Nanobody design against UPF0260 protein PSEEN4031

The nanobody covers a largely acidic surface of PSEEN4031, a UPF0260 protein from Pseudomonas entomophila, made up of strands, neighbouring loops and helical segments. All structures and outcomes here are computed predictions, and none comes from an assay.

Target sequence: MNADTAPFWRRKTLDQLDSKEWESLCDGCGLCCLQKLEDEEDNSVYYTSIACKLLDLQTCQCSDYPNRFKHVPDCIQLTPGKADQFKWLPPTCGYRLVSEGQDLPAWHHLVSGDRTQVHEQRISRSGRMLSENDVDEDDWEDHLIFRAG

Starting binder: QVQLVESGGGLVQPGGSLRLSCAASGFTFSDYKMNWVRQPPGKGLEWVSGITPSGRRTVYADSVEGRFTIIRDNDKKMVYLQMTSLKTEDTAVYYCAKDRIRRFYGEPGEGSHEGQGTQVTVSS

In silico complex, binder last:
């Protein structure tokens, strides 16, 4: 195989992706929709199992993606211009992996052809989350699951 | 820019009471746990009390539990420390501090900050 047949994520930087390529990098894990805490001393970001009110807890899909900013003004939007700050994304996130010059994992749907692998491999937390509507923000520290970069 | 301004310190006799106040500005106050710390003469900083962002949970050092009460008012961006049954060993400069742990929204925070402090002196 020559370089002209390599997949786009091995050939292009994030700023070179068209919108279709960009959106396809998302593995559907839903982890970026989990509530997060920062330690401001070293800027470490800790993920909780507490999900955004719009996240479907089984499918890990936003229930109103087109209007998400209307309902959640603080919803995070990823752009290529912020790629140097992607250390806070989960280590498995396609946007983080590509920004760091790494390949996509075998279970990623662009590699496997199977969008269910992210759930079957327990990369997502399908069925293992609580809605923010059900947990007081004061208690989020009791629900930490992992630290990103 | 983050600012924390403490007030309400003074000279008081043992057994007396004082209420310290802390006015906060320059950050989203309701996102942060708040703390009181103190520095006794010739000693390092000593944590006194903390309060969660909503104000629902409070925690105290053993040395002050039952005598001090931490309170916050998110609408006014204020933290208070009600001190009763004061002892000479409570003599210190008291500092209001925002906690280093905050809710993350995709942008890094500006770091921890403490105010200038307010002097509490307990002596007969």

In the starting model, binder residues 100 to 104 pair backbone to backbone with target Lys36 to Glu40, while binder residues 52 to 57 face the helix around target Asp138. Each step mutates the baseline, meaning the best binder so far.

1. Note that I101W is expected to weaken the complex. Binder Ile101 rests against target Leu37 and Asp39, whereas the tryptophan variant cannot be placed reliably. The large ring may not fit there, and the starting design remains the baseline.

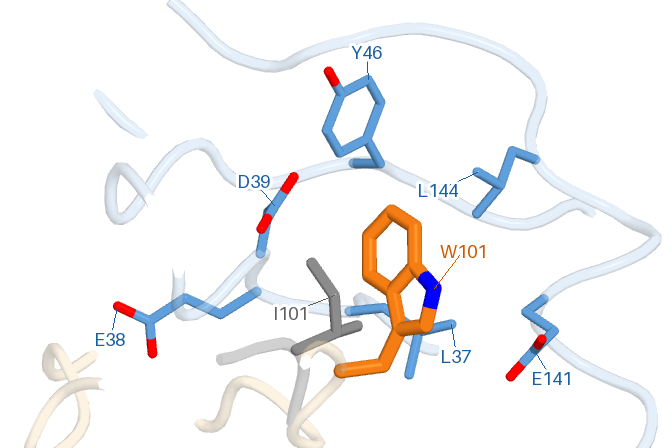
I101W near target Leu37, Asp39 and Tyr46, with the old side chain gray, the new one orange and target residues blue. Only one of the repeated predictions is pictured each time, with dashes for its possible hydrogen bonds; some don't hold up in repeat predictions, and the text doesn't count them.

2. Consider P53K, which is predicted to help binding. Binder Pro53 only grazes target Asp138. Lys53 hydrogen-bonds to it through the backbone, and also lies against target Glu137 in a salt bridge. Proline lacks a backbone NH, so supplying one plausibly helps, as may the positive charge. Although binder Arg100 loses its salt bridge to target Glu41, P53K joins the baseline.

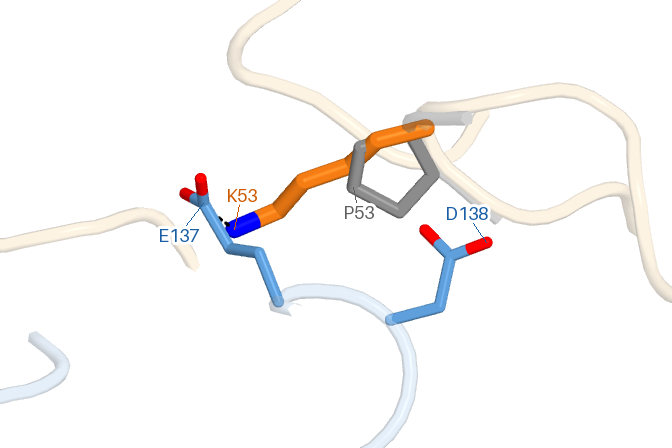
P53K with target Glu137 and Asp138.

3. R102N in the binder is predicted to be on par with the baseline. Asn102 keeps the backbone pairing with target Glu38 but gives up arginine's salt bridges to Glu38 and Glu40. New backbone hydrogen bonds from binder Gly111 and Ser112 to target Glu40 and Glu41 may compensate. Arg102 stays.

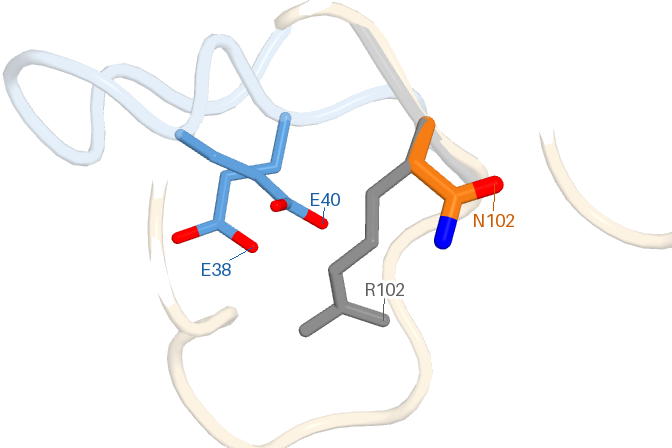
R102N with target Glu38 and Glu40.

4. Here R100D is examined, and predicted binding is diminished. Binder Arg100 lies against target Asp39 and Glu41, forming a salt bridge with the former. Asp100 preserves the backbone pairing with target Glu40 but brings a negative charge close to Asp39 and Glu41. Repulsion is the likely cost, and the mutation is dropped.

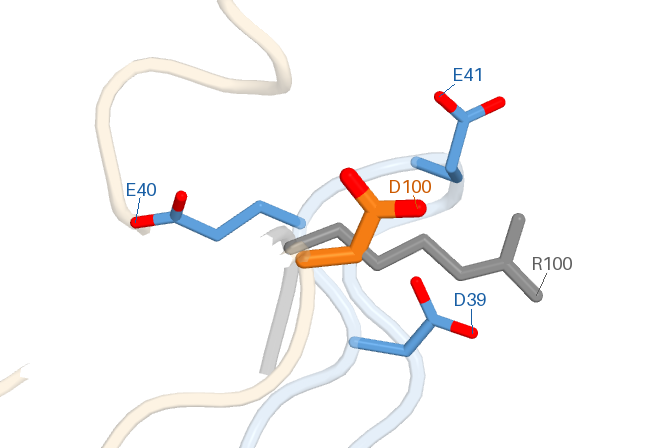
R100D with target Asp39, Glu40 and Glu41.

5. If the binder carries K33R/K53S, it is expected to bind far less strongly. In the baseline, binder Lys33 and Lys53 form salt bridges with target Glu141 and Glu137, respectively. The double mutant has no dependable binding geometry, so its contacts cannot show which change is responsible. Both lysines stay.

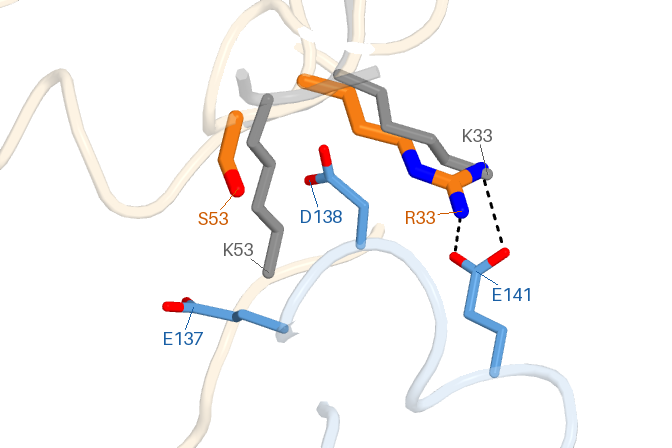
K33R/K53S with target Glu137, Asp138 and Glu141.

6. Note that R57E/R102N is expected to leave the complex about as stable. Binder Glu57 replaces a salt bridge to target Asp139 with a like-charge approach. Binder Asn102 keeps its backbone bond to target Glu38 and hydrogen-bonds to Glu40, and the new backbone bonds of step 3 reappear. The charge reversal seems tolerated in this combination, but neither mutation is kept.

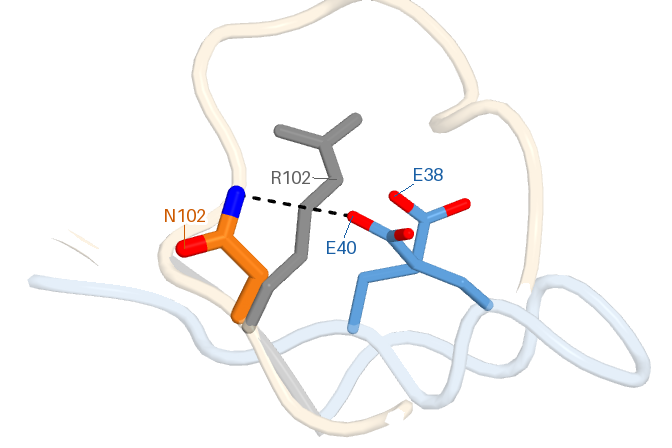
R102N with target Glu38 and Glu40.

7. Consider I101K, which hurts predicted binding severely. Isoleucine's contact with target Leu37 and Asp39 gives way to a complex that cannot be modelled with confidence. Together with step 1, this suggests that the position needs a compact hydrophobic side chain, despite the acids nearby. Binder Ile101 stays.

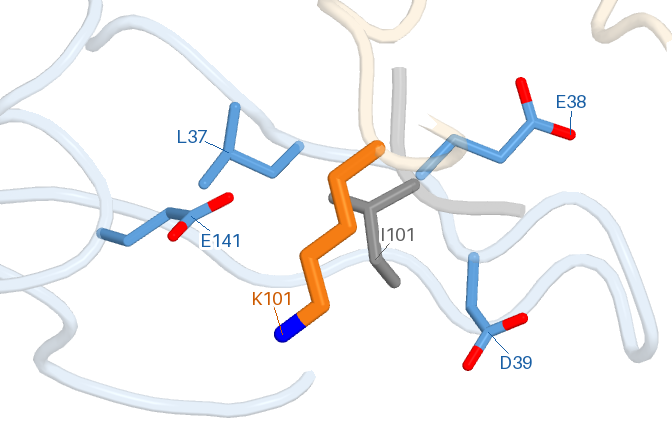
I101K with target Leu37, Glu38, Asp39 and Glu141.

8. G111F in the binder is computed to be about level with the baseline. Glycine hardly reaches target Glu40, and phenylalanine only brushes Glu40 and Glu41, so the ring appears to find little to hold. Elsewhere, binder Arg100 regains its salt bridge to target Glu41, while binder Arg56 loses one to target Asp136. The baseline is unchanged.

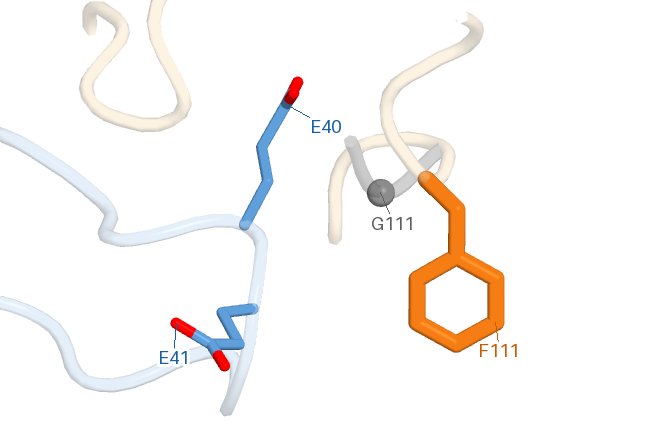
G111F with target Glu40 and Glu41.

9. Here T52S is examined, and predicted binding is slightly enhanced. Serine, like threonine, sits against target Asp138 and hydrogen-bonds to it, so the methyl group looks dispensable. Binder Phe104 loses its contact with target Leu37. The contacts do not explain the small gain, but T52S is carried forward.

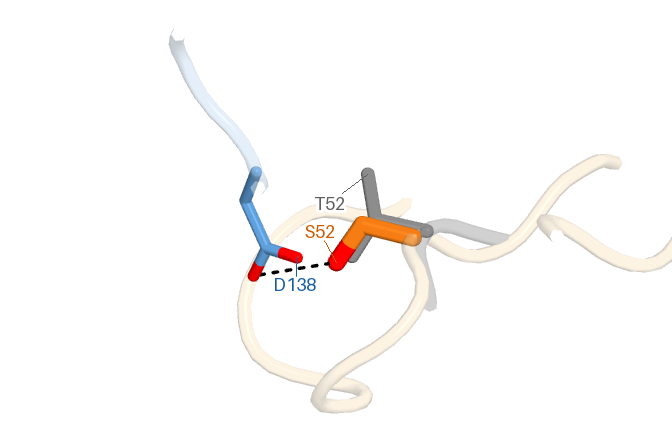
T52S with target Asp138.

10. If the binder carries E107D, it is expected to bind about as strongly. The shorter side chain loses the salt bridge to target Lys82, while binder Arg100 recovers its bridge to target Glu41. Either the lost pair matters little or the changes offset each other. Binder Glu107 stays.

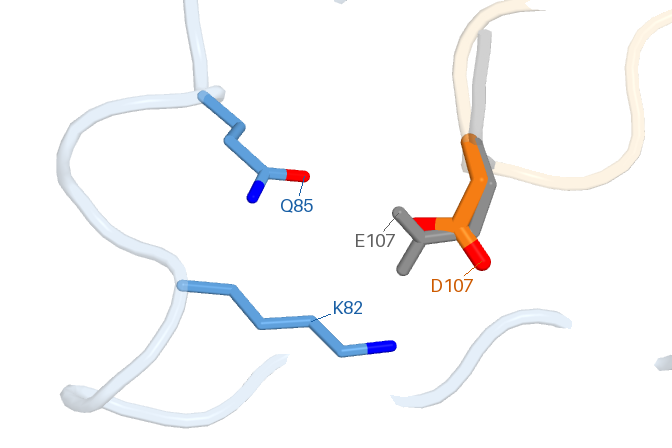
E107D with target Lys82 and Gln85.

11. Note that P108E is expected to make little difference to the complex. Binder Pro108 skims target Glu38 and Asn43, whereas glutamate settles against Asn43 and forms a salt bridge with target Lys87. The cost of stripping water from the charges may cancel the benefit. The mutation is not kept.

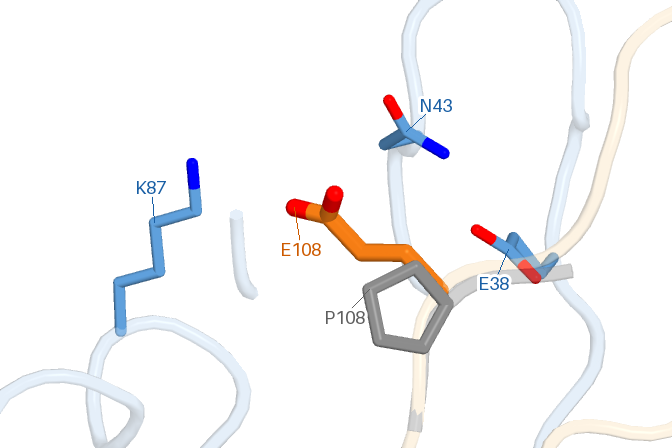
P108E with target Glu38, Asn43 and Lys87.

12. Consider R103L/F104Y, which is predicted to hurt binding badly. Binder Arg103 hydrogen-bonds to target Gln35 and leans on Trp140. Binder Phe104 pairs with the backbone of target Lys36 and nestles among Lys36, Glu38, Val45 and Trp88. The mutant yields no trustworthy complex, so the lost arginine, the added hydroxyl or both could be responsible. The baseline stands.

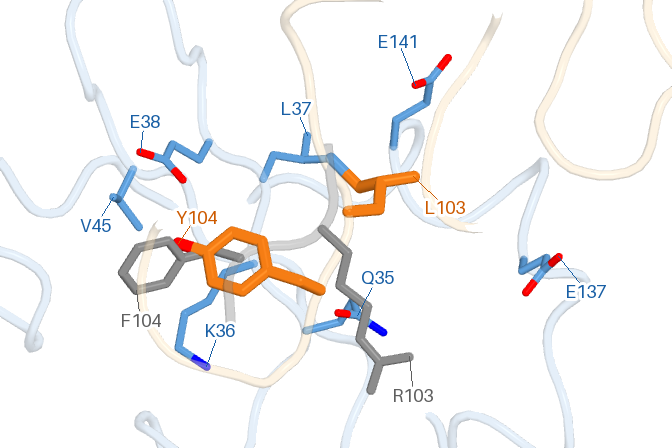
R103L/F104Y with target Gln35, Lys36, Glu38 and Val45.

13. S112N in the binder is predicted to roughly match the baseline. Both side chains make only glancing contact with target Glu40 and Glu41, which suggests a peripheral position. Contacts shift elsewhere without a net benefit, and binder Ser112 stays.

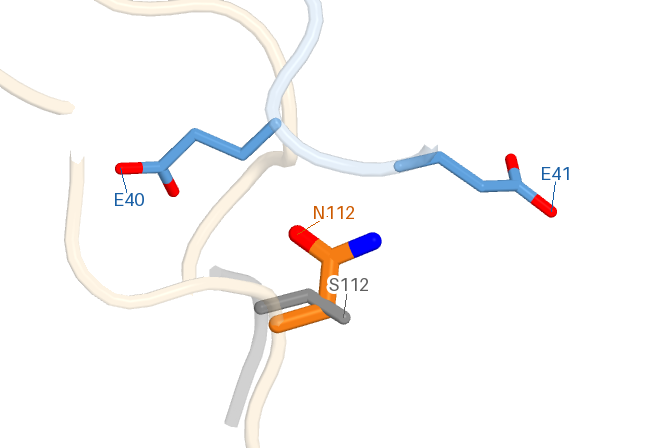
S112N with target Glu40 and Glu41.

14. Here F104I is examined, and predicted binding is greatly diminished. Without the ring that lies against target Lys36, Glu38, Val45 and Trp88, the binder finds no convincing placement. This step isolates position 104, where a shorter, branched side chain probably cannot reproduce flat aromatic packing. Binder Phe104 stays.

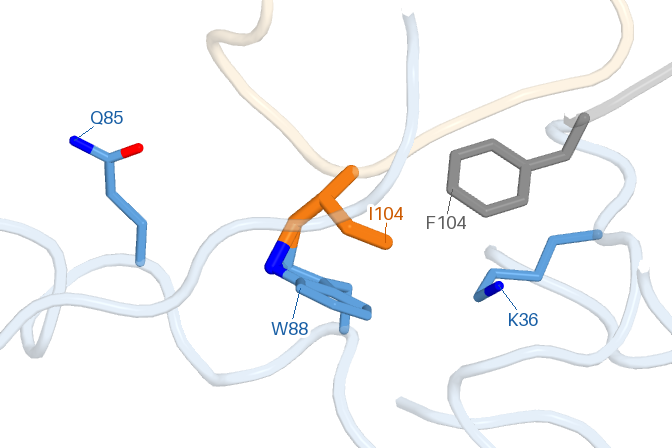
F104I, with the old binder laid onto the new pose, near target Lys36, Gln85 and Trp88.

15. If the binder carries K53Q/Y105D, the prediction is that it probably binds less strongly. Binder Gln53 loses the salt bridge to target Glu137 and the backbone hydrogen bond to Asp138. Binder Asp105 gives up tyrosine's packing against target Asp74 and scarcely reaches Ile76. Either change could account for a decline, and neither is kept.

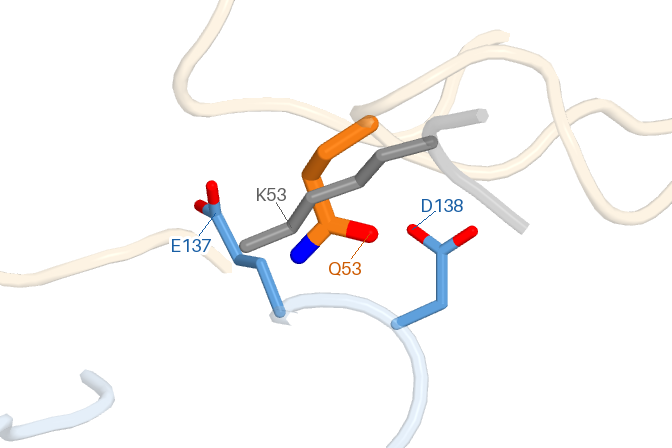
K53Q with target Glu137 and Asp138.

16. Note that K53Y/P108M is expected to strengthen the complex. Binder Tyr53 loses the salt bridge to target Glu137 but retains the backbone hydrogen bond to Asp138. Where proline made little contact, binder Met108 fits against target Glu38, Asn43, Val45 and Trp88. A flexible nonpolar chain covering this patch is a plausible source of the gain, though neither mutation is tested alone. Both enter the baseline.

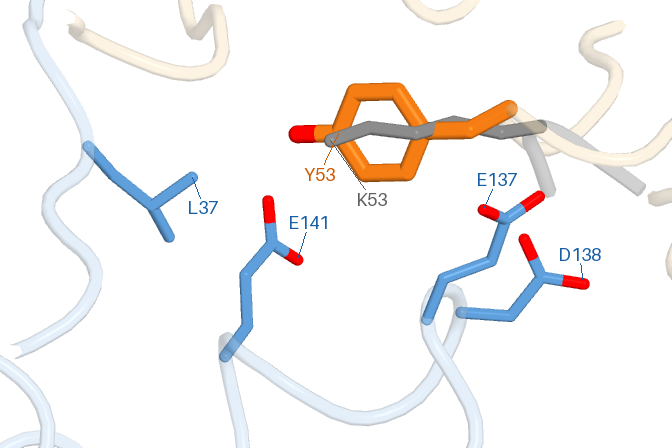
K53Y with target Leu37, Glu137, Asp138 and Glu141.

The best design overall carries T52S/P53Y/P108M relative to the start. It is predicted to bind far better than the starting nanobody, with moderate confidence in the modelled interface.

Final binder: QVQLVESGGGLVQPGGSLRLSCAASGFTFSDYKMNWVRQPPGKGLEWVSGISYSGRRTVYADSVEGRFTIIRDNDKKMVYLQMTSLKTEDTAVYYCAKDRIRRFYGEMGEGSHEGQGTQVTVSS

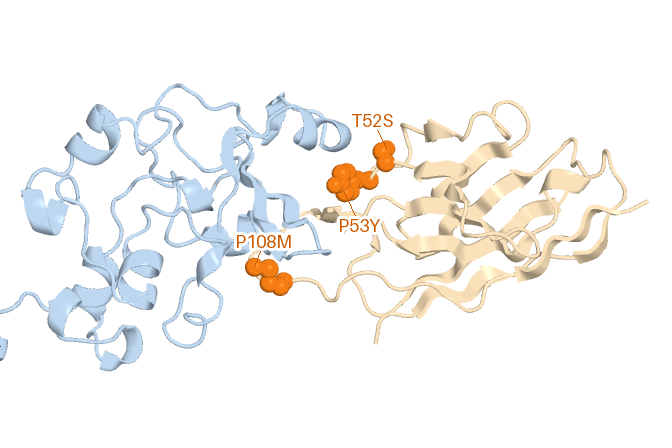
The whole final complex, with the target pale blue, the binder pale orange and side chains that differ from the start as orange spheres.

The predictions favor a binder that pairs its backbone with target Lys36, Glu38 and Glu40 and supports that pairing with well-fitted hydrophobic side chains. In the binder, that means compact Ile101, aromatic Phe104 and possibly Met108, which shares the target's Val45 and Trp88 patch with Phe104.

Around this core, they favor arginine over an acid at binder position 100, and a small hydroxyl side chain at 52 facing target Asp138. At binder position 53, both improved designs share a backbone hydrogen bond to target Asp138, so a positive charge there may be optional. Binder Lys33, Arg103 and Tyr105 are worth retaining, although each is changed only alongside another mutation.

The predictions argue against bulk or positive charge at binder position 101, negative charge at 100 and loss of the ring at 104. Salt bridges alone are a poor guide on this acidic surface: removing those of binder residues 57, 102 or 107, or adding one at 108, leaves predicted binding about the same.